Mutating a nanobody against Cx9C motif-containing protein 4

The target is mitochondrial Cx9C motif-containing protein 4: MSDEINETCKPQACAIQNCLMKNGYNESKCSYYIDELYKCCKKFYESNGSSASSVCCPKFNLLQLKLKQRELGQIDANLIDTKHG

The starting binder is a 125-residue nanobody: QVQLVESGGGSVQAGGSLRLSCAASGSISSIITMGWFRQAPGKEREGVAALLTNGGTTYYANSVKGRFTVSLDNAKNTVYLQMNSLKPEDTALYYCAASAHFLGLGLGSLFENYWGQGTQVTVSA

The predicted pose of the binder on its target:
């Protein structure tokens, strides 16, 4: 019965869309907002595991690459194996 | 899999109008964004217009605001681009795109997109 779609990080995604719209879809002018999305999505995967998904976040492996390239840290999904049921 | 089929391209004089159509088929229930991109020879591909299929929010490049309108017919699973007041600089190959991700059309390097084959629009002076 649940129609739930995970939209975690939607505010960050909306901010990027507004920035792209104002700047002719030039990603380089929106790098601040894109980095904010990466940080939000990092927390998302750290809390929910590498198999989780949000329509607002890149897939886990791509996000990990982008975080490294942007020097924004690294996802440690192993720590989330301890979350309680 | 999602298939996108564009139509409606052609030649028109400056100031004229064209309406592009993009019919979507296949596994379309997961698609949450659809839109239009264009690429002129020797230029980078650029976003033209996009919409969210849930709620209908639309986005436009500054160069087409007020002249182009994107819309969706859910019953036909077809997105349209109404192009008015066409200028020679609008000449390009126009592509329909769709994504299951919120930012798929805006950040294609981060999110998977589906693309049509493109339809040529030519605007003569």
């Amino acid at each position: 019965m649940s129609d739930e779609i995970n939209e975690t990080c939607k505010p960050q995604a909306c901010a990027i869309q507004n920035c792209l719209m104002k700047n002719g879809y030039n990603e380089s002018k929106c790098s601040y907002y894109i980095d904010e999305l990466y940080k939000c999505c990092k927390k998302f995967y750290e809390s929910n595991g590498s198999s989780a998904s949000s329509v607002c976040c890149p897939k886990f492996n791509l996000l990990q690459l982008k975080l490294k390239q942007r020097e924004l840290g690294q996802i440690d999904a192993n720590l989330i194996d301890t979350k309680h049921g | 899999q999602v298939q996108l089929v564009e139509s409606g391209g052609g030649s028109v004089q400056a100031g004229g109008s064209l309406r592009l159509s993009c019919a979507a088929s296949g596994s379309i229930s997961s698609i949450i964004t659809m839109g239009w991109f264009r690429q002129a020879p020797g230029k980078e591909r650029e976003g033209v217009a996009a919409l969210l299929t849930n709620g209908g929010t639309t986005y436009y490049a500054n160069s087409v605001k007020g002249r182009f309108t994107v819309s969706l017919d859910n019953a036909k699973n077809t997105v349209y681009l109404q192009m008015n007041s066409l200028k020679p600089e609008d000449t390009a190959l126009y592509y329909c795109a769709a994504s299951a991700h919120f930012l798929g059309l805006g950040l294609g390097s981060l999110f998977e997109n589906y693309w049509g084959q493109g339809t040529q629009v030519t605007v003569s002076a």

The target site combines helical residues, including K10, A13, I16, Q17 and M21, with loops carrying Y25 and S54 through P58. Numbering is sequential along each chain, with no antibody scheme. All structures and binding changes here are computed, not measured. Each round mutates the current lead, initially the starting nanobody.

Problem: Does F102V, in the binder's CDR3 loop, impair binding?

Solution: No, predicted binding is about the same. Neither phenylalanine nor the smaller valine gives a reliable placement on the target, so there are no contacts to compare.

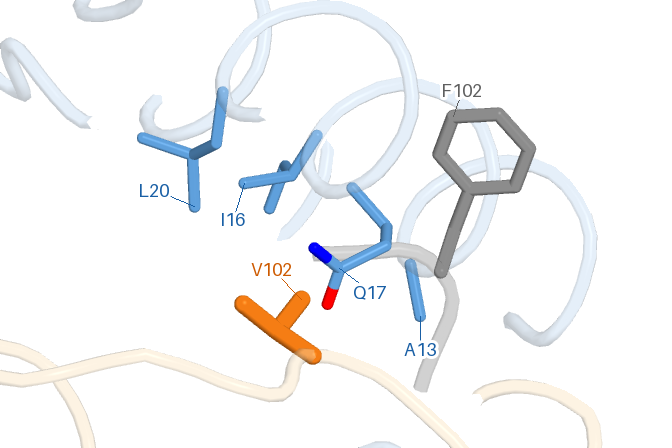
F102V near target I16 and Q17, old binder overlaid on the new pose, with the old side chain gray, the new orange and target residues blue. Only one of the repeated predictions is pictured each time, with dashes for its possible hydrogen bonds; the text follows the consensus of the predictions, so the two can differ.

Problem: Before I order L103F, does it hurt binding?

Solution: No, it is predicted to be essentially neutral. An aromatic ring at this neighboring CDR3 position leaves the docking uncertain.

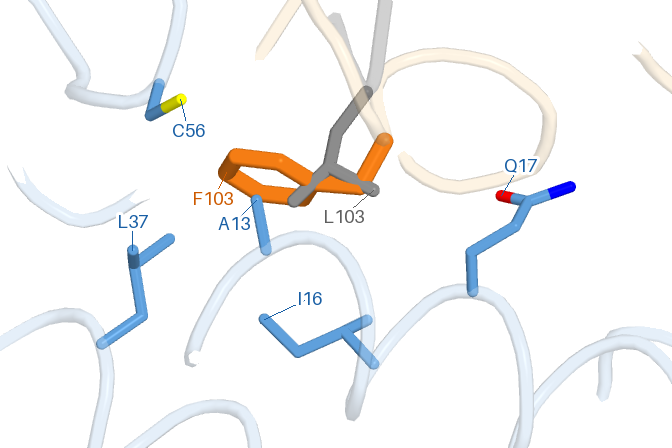
L103F near target A13, I16 and Q17.

Problem: What does F102Y do to affinity?

Solution: It leaves predicted affinity about unchanged. Tyrosine adds a hydroxyl capable of hydrogen bonding, but no convincing complex emerges.

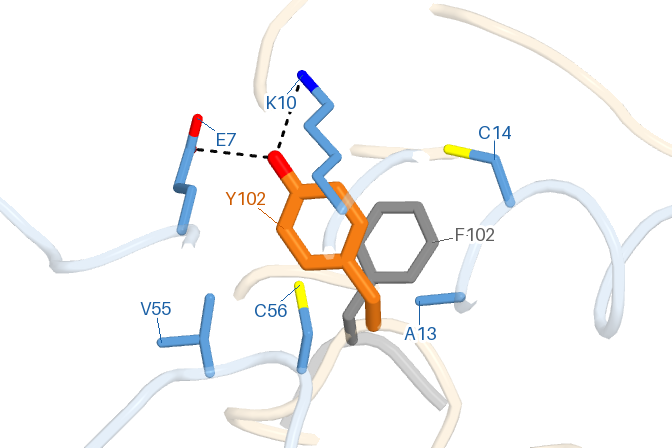
F102Y near target K10, V55 and C56.

Problem: Suppose someone swaps in Y59E, in CDR2. Is that an upgrade?

Solution: No, the prediction is a wash. Trading an aromatic ring for a negative charge leaves the binder's placement unresolved.

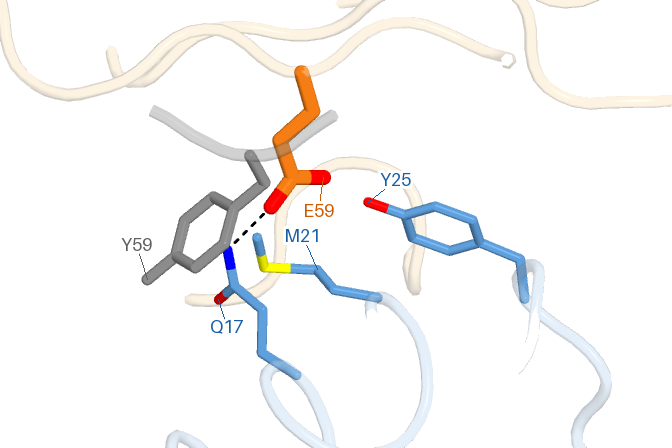
Y59E near target Q17, M21 and Y25.

Problem: Give me a call on L107P: keep, cut or indifferent?

Solution: Indifferent; computed binding is flat. Proline restricts the CDR3 backbone without settling the docking, and the starting nanobody remains the current lead.

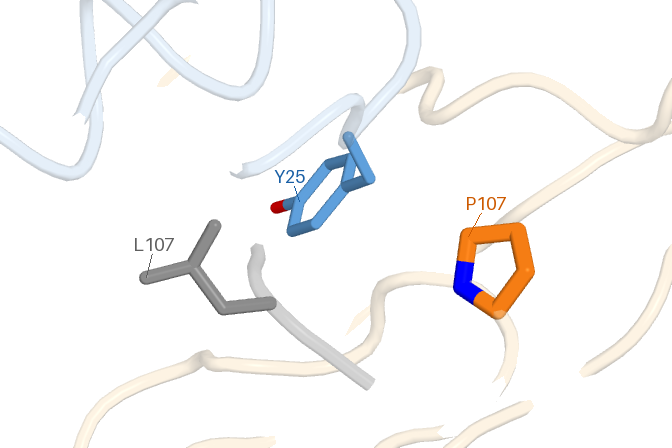
L107P near target Y25, old binder overlaid on the new pose.

Problem: Does F102L impair binding?

Solution: No, it improves predicted binding and becomes the current lead. A credible complex appears, with binder L102 resting against target K10, A13 and C56 and making a backbone-to-backbone hydrogen bond with V55. Leucine may fit where the aromatic rings are too bulky and valine is too short.

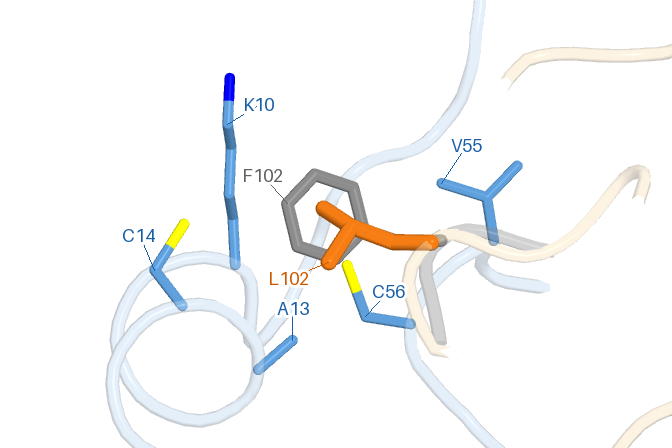
F102L near target K10, A13, V55 and C56.

Problem: Before L103M goes on the order sheet, does it hurt binding?

Solution: Yes, predicted binding suffers. Binder L103 lies against A13, I16 and Q17 of the target helix, while methionine leaves the placement uncertain. Its longer, more flexible chain may be harder to accommodate there.

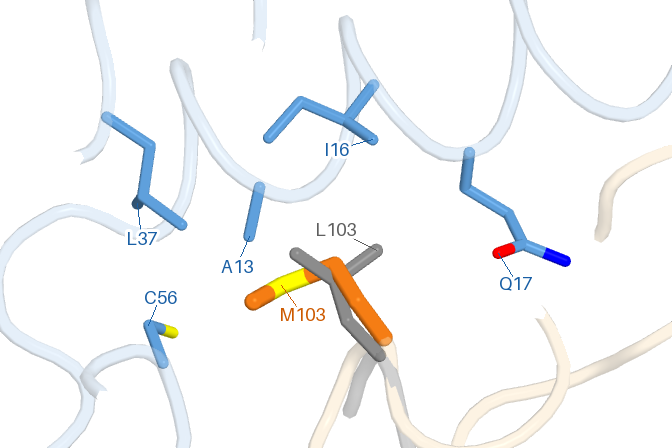
L103M near target A13, I16 and Q17.

Problem: What does F111P, in CDR3, do to affinity?

Solution: It lowers predicted affinity. Binder F111 covers target loop residues C56, C57 and P58, and the proline variant has no dependable docking. Lost aromatic surface, a constrained backbone or both could be responsible.

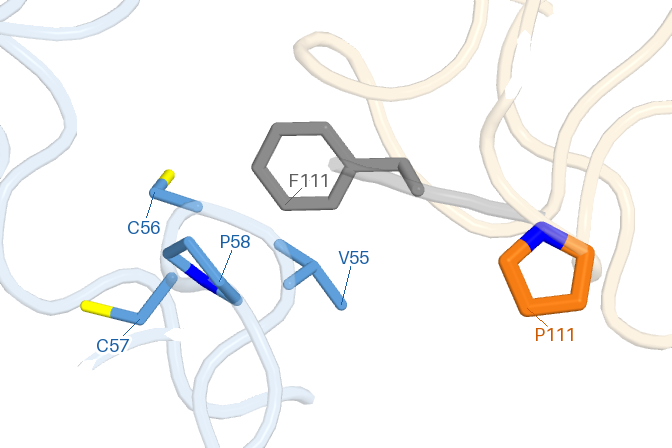
F111P overlaid on the earlier pose, near target C56, C57 and P58.

Problem: Would swapping in G104A be an upgrade?

Solution: Yes, a predicted upgrade, and it joins F102L in the current lead. This CDR3 glycine has no consistent target contact, whereas alanine's methyl group reaches the hydrophobic target I16, a plausible source of the gain.

Its neighbors shift too. Binder L102 gains packing against target E7 and V55 but leaves A13, binder L103 trades target Q17 for L37, and binder L107 loses target I34.

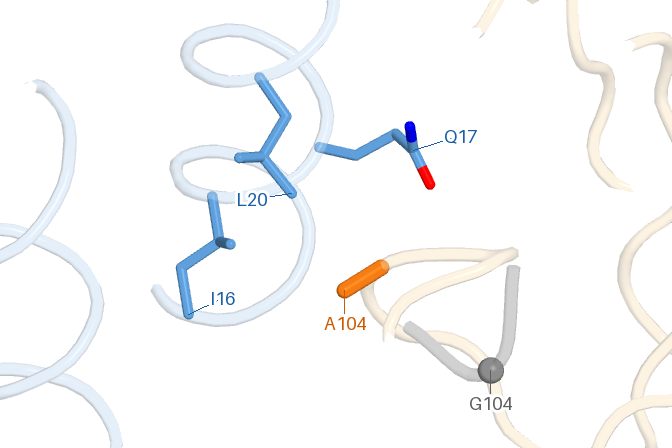
G104A near target I16, Q17 and L20, old binder overlaid on the new pose.

Problem: Keep, cut or indifferent on L102F?

Solution: Cut; modelled binding worsens sharply. Binder L102 touches target E7, K10, V55 and C56 and hydrogen bonds to the V55 backbone. Restoring phenylalanine makes the complex uncertain again, suggesting that shape matters here beyond hydrophobicity.

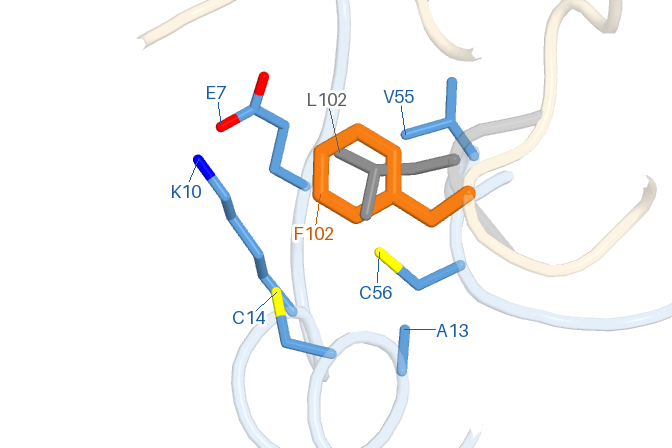
L102F near target E7, K10, V55 and C56.

Problem: Does L107R impair binding?

Solution: Yes, predicted binding is badly impaired. Binder L107 sits against target L20 and E27. Arginine could in principle pair with that glutamate, but the variant has no reliable placement. The spot may need compact nonpolar packing more than an opposite charge.

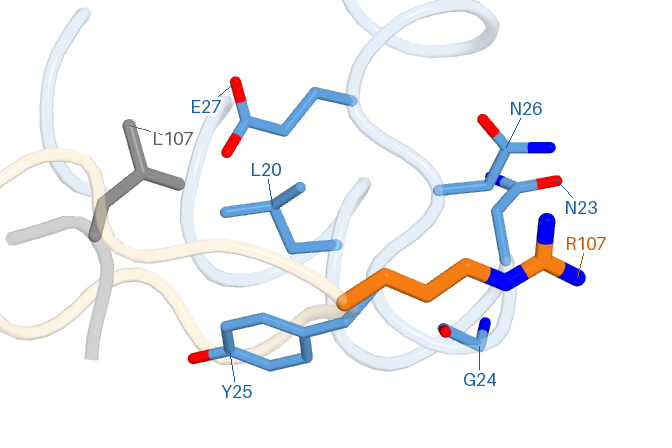
L107R overlaid on the earlier pose, near target L20 and E27.

Problem: Before I order L103G, does it hurt binding?

Solution: No, it helps predicted binding greatly, and the current lead becomes F102L+L103G+G104A. Leucine's packing against target A13 and L37 gives way to a backbone-to-backbone hydrogen bond between binder G103 and target Q17. Having no side chain probably lets the loop approach the helix or bend more favorably.

Elsewhere, binder F111 picks up target C56 again, while binder L102 loses target E7 and binder L110 loses target K66.

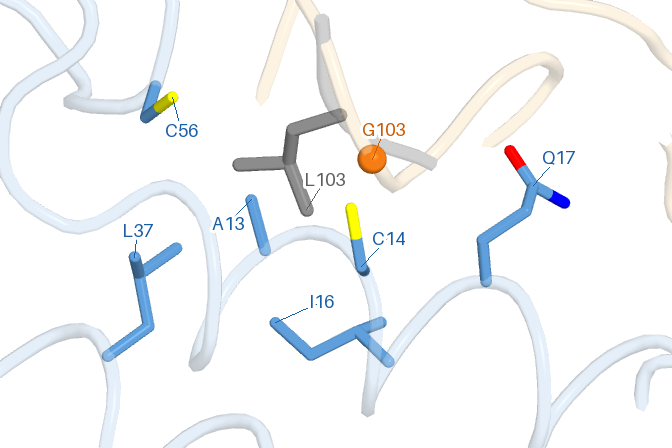
L103G near target A13, Q17 and L37.

Problem: What does L105G, in CDR3, do to affinity?

Solution: It lowers predicted affinity steeply. Binder L105 uses its backbone to hydrogen bond with target Q17 and Y25. Glycine retains those backbone atoms, yet the docking becomes uncertain, so the contacts alone do not explain the loss. Extra flexibility may be to blame.

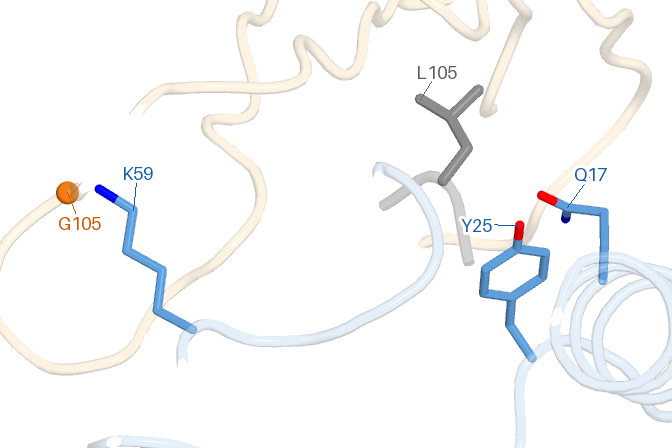
L105G overlaid on the earlier pose, near target Q17 and Y25.

Problem: Suppose someone swaps in F111S. Is that an upgrade?

Solution: No, a large predicted downgrade. Serine makes no consistent contact where phenylalanine covers target C56, C57 and P58. Binder H101 also loses its hydrogen bond to target V55, and a new one from the binder's A104 backbone to target Q17 does not compensate. Together with F111P, this suggests the target loop favors a broad nonpolar partner.

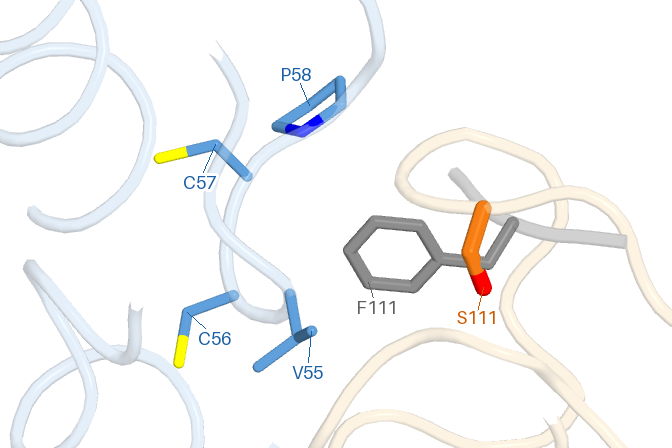
F111S near target C56, C57 and P58.

Problem: Give me a call on L107K: keep, cut or indifferent?

Solution: Cut; computed binding is far worse. Binder L107 leans on target E27 in the current lead, and lysine yields no trustworthy complex. As with arginine, a long, positive side chain seems a poor substitute for leucine, even beside an acidic residue.

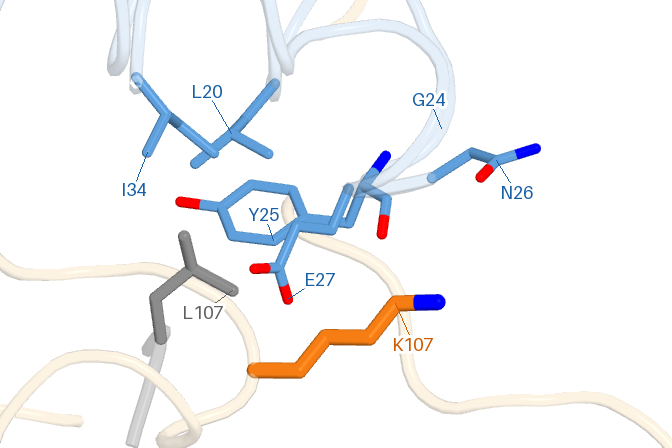
L107K overlaid on the earlier pose, near target L20 and E27.

Problem: Does Y59N impair binding?

Solution: Yes, severely, in the prediction. Binder Y59 spans target Q17, N18 and M21, while asparagine reaches only M21. The hydrogen bond from binder G103 to target Q17 also disappears, so the ring may help brace the binder against the helix. Y59E probably looks neutral because the starting design has no settled interface to lose.

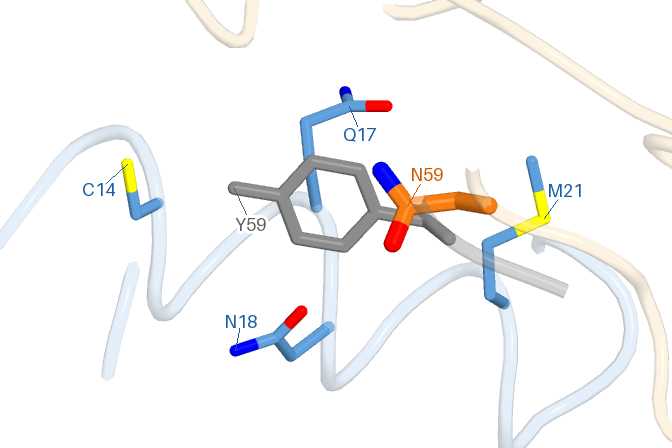
Y59N near target Q17, N18 and M21.

Problem: Before G103F goes on the order sheet, does it hurt binding?

Solution: Yes, predicted binding suffers heavily. Glycine's backbone bond with target Q17 gives way to an unresolved complex. A bulky ring plausibly keeps the loop from approaching the helix.

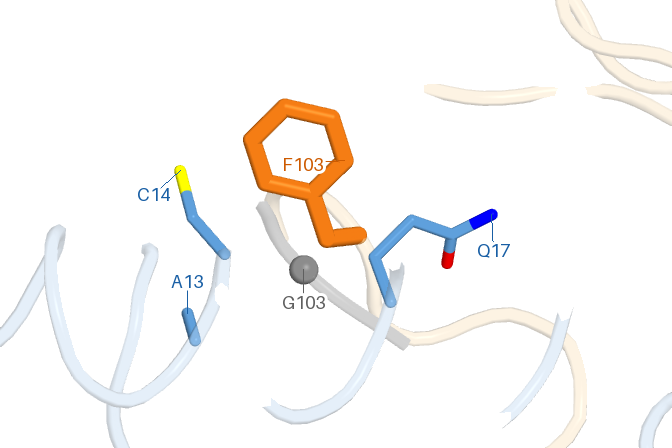
G103F near target A13, C14 and Q17.

Problem: What does G103K do to affinity?

Solution: It greatly lowers predicted affinity. Lysine is flexible and charged, yet it too replaces the pose bonded to target Q17 with an uncertain one. Since chemically different side chains all trail glycine, space or backbone geometry is the likely constraint.

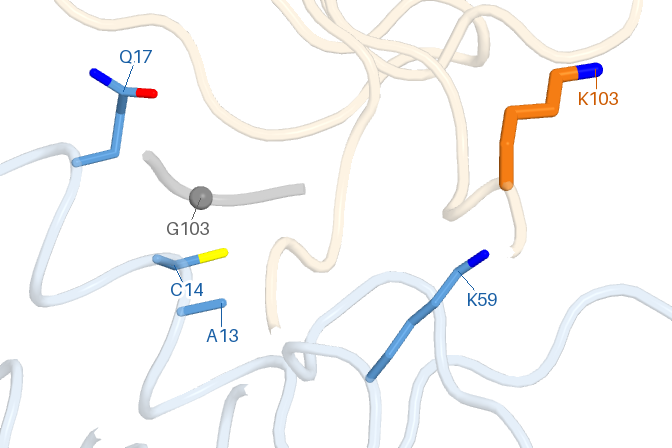
G103K overlaid on the earlier pose, near target A13, C14 and Q17.

Problem: Would swapping in H101Y, in CDR3, be an upgrade?

Solution: No, the prediction is more of a wash, so H101 stays. Histidine hydrogen bonds to the backbone of target V55, whereas tyrosine packs against that residue, and binder G103 loses its bond to target Q17. The new packing may offset the lost polar contacts.

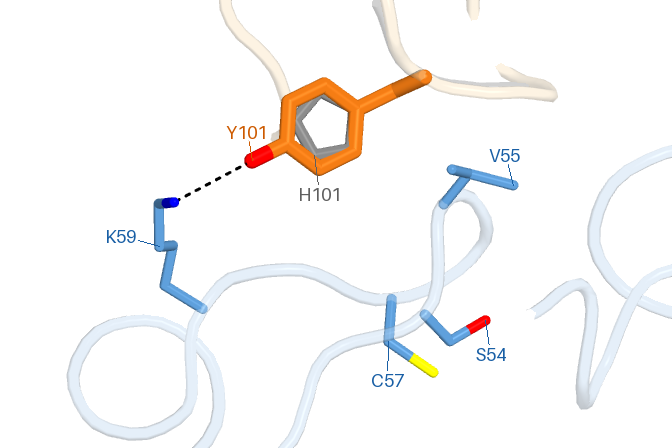
H101Y near target S54, V55 and C57.

The best design overall is F102L+L103G+G104A, with a confidently modelled interface and far better predicted binding than the start: QVQLVESGGGSVQAGGSLRLSCAASGSISSIITMGWFRQAPGKEREGVAALLTNGGTTYYANSVKGRFTVSLDNAKNTVYLQMNSLKPEDTALYYCAASAHLGALGLGSLFENYWGQGTQVTVSA

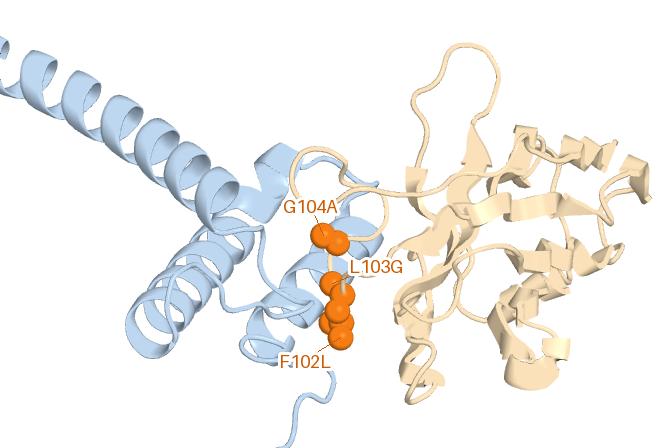
The final complex, target pale blue and binder pale orange, with side chains that differ from the start as orange spheres.

The predictions favor an interface carried mainly by CDR3. They prefer leucine at binder position 102, against target K10 and C56 with its backbone bonded to V55, and glycine at 103, bonded to the backbone of target Q17. Alanine is preferred to glycine at 104, although its contact with target I16 is not evident in the final complex. Binder L105 supplies backbone bonds to target Q17 and Y25, and position 101 accepts histidine or tyrosine beside target V55.

Around that core, they favor nonpolar or aromatic side chains: binder L107 against target E27, binder F111 over target C56 through P58, and binder Y59 across target Q17, N18 and M21. Binder I32 also touches target I5 and V55, binder F37 meets target Y25, and binder L110 meets target Y38, though these positions are untested. In the binder, the predictions argue against aromatic rings at 102, bulk at 103, glycine at 105, positive charge at 107, and giving up the aromatic rings at 59 and 111.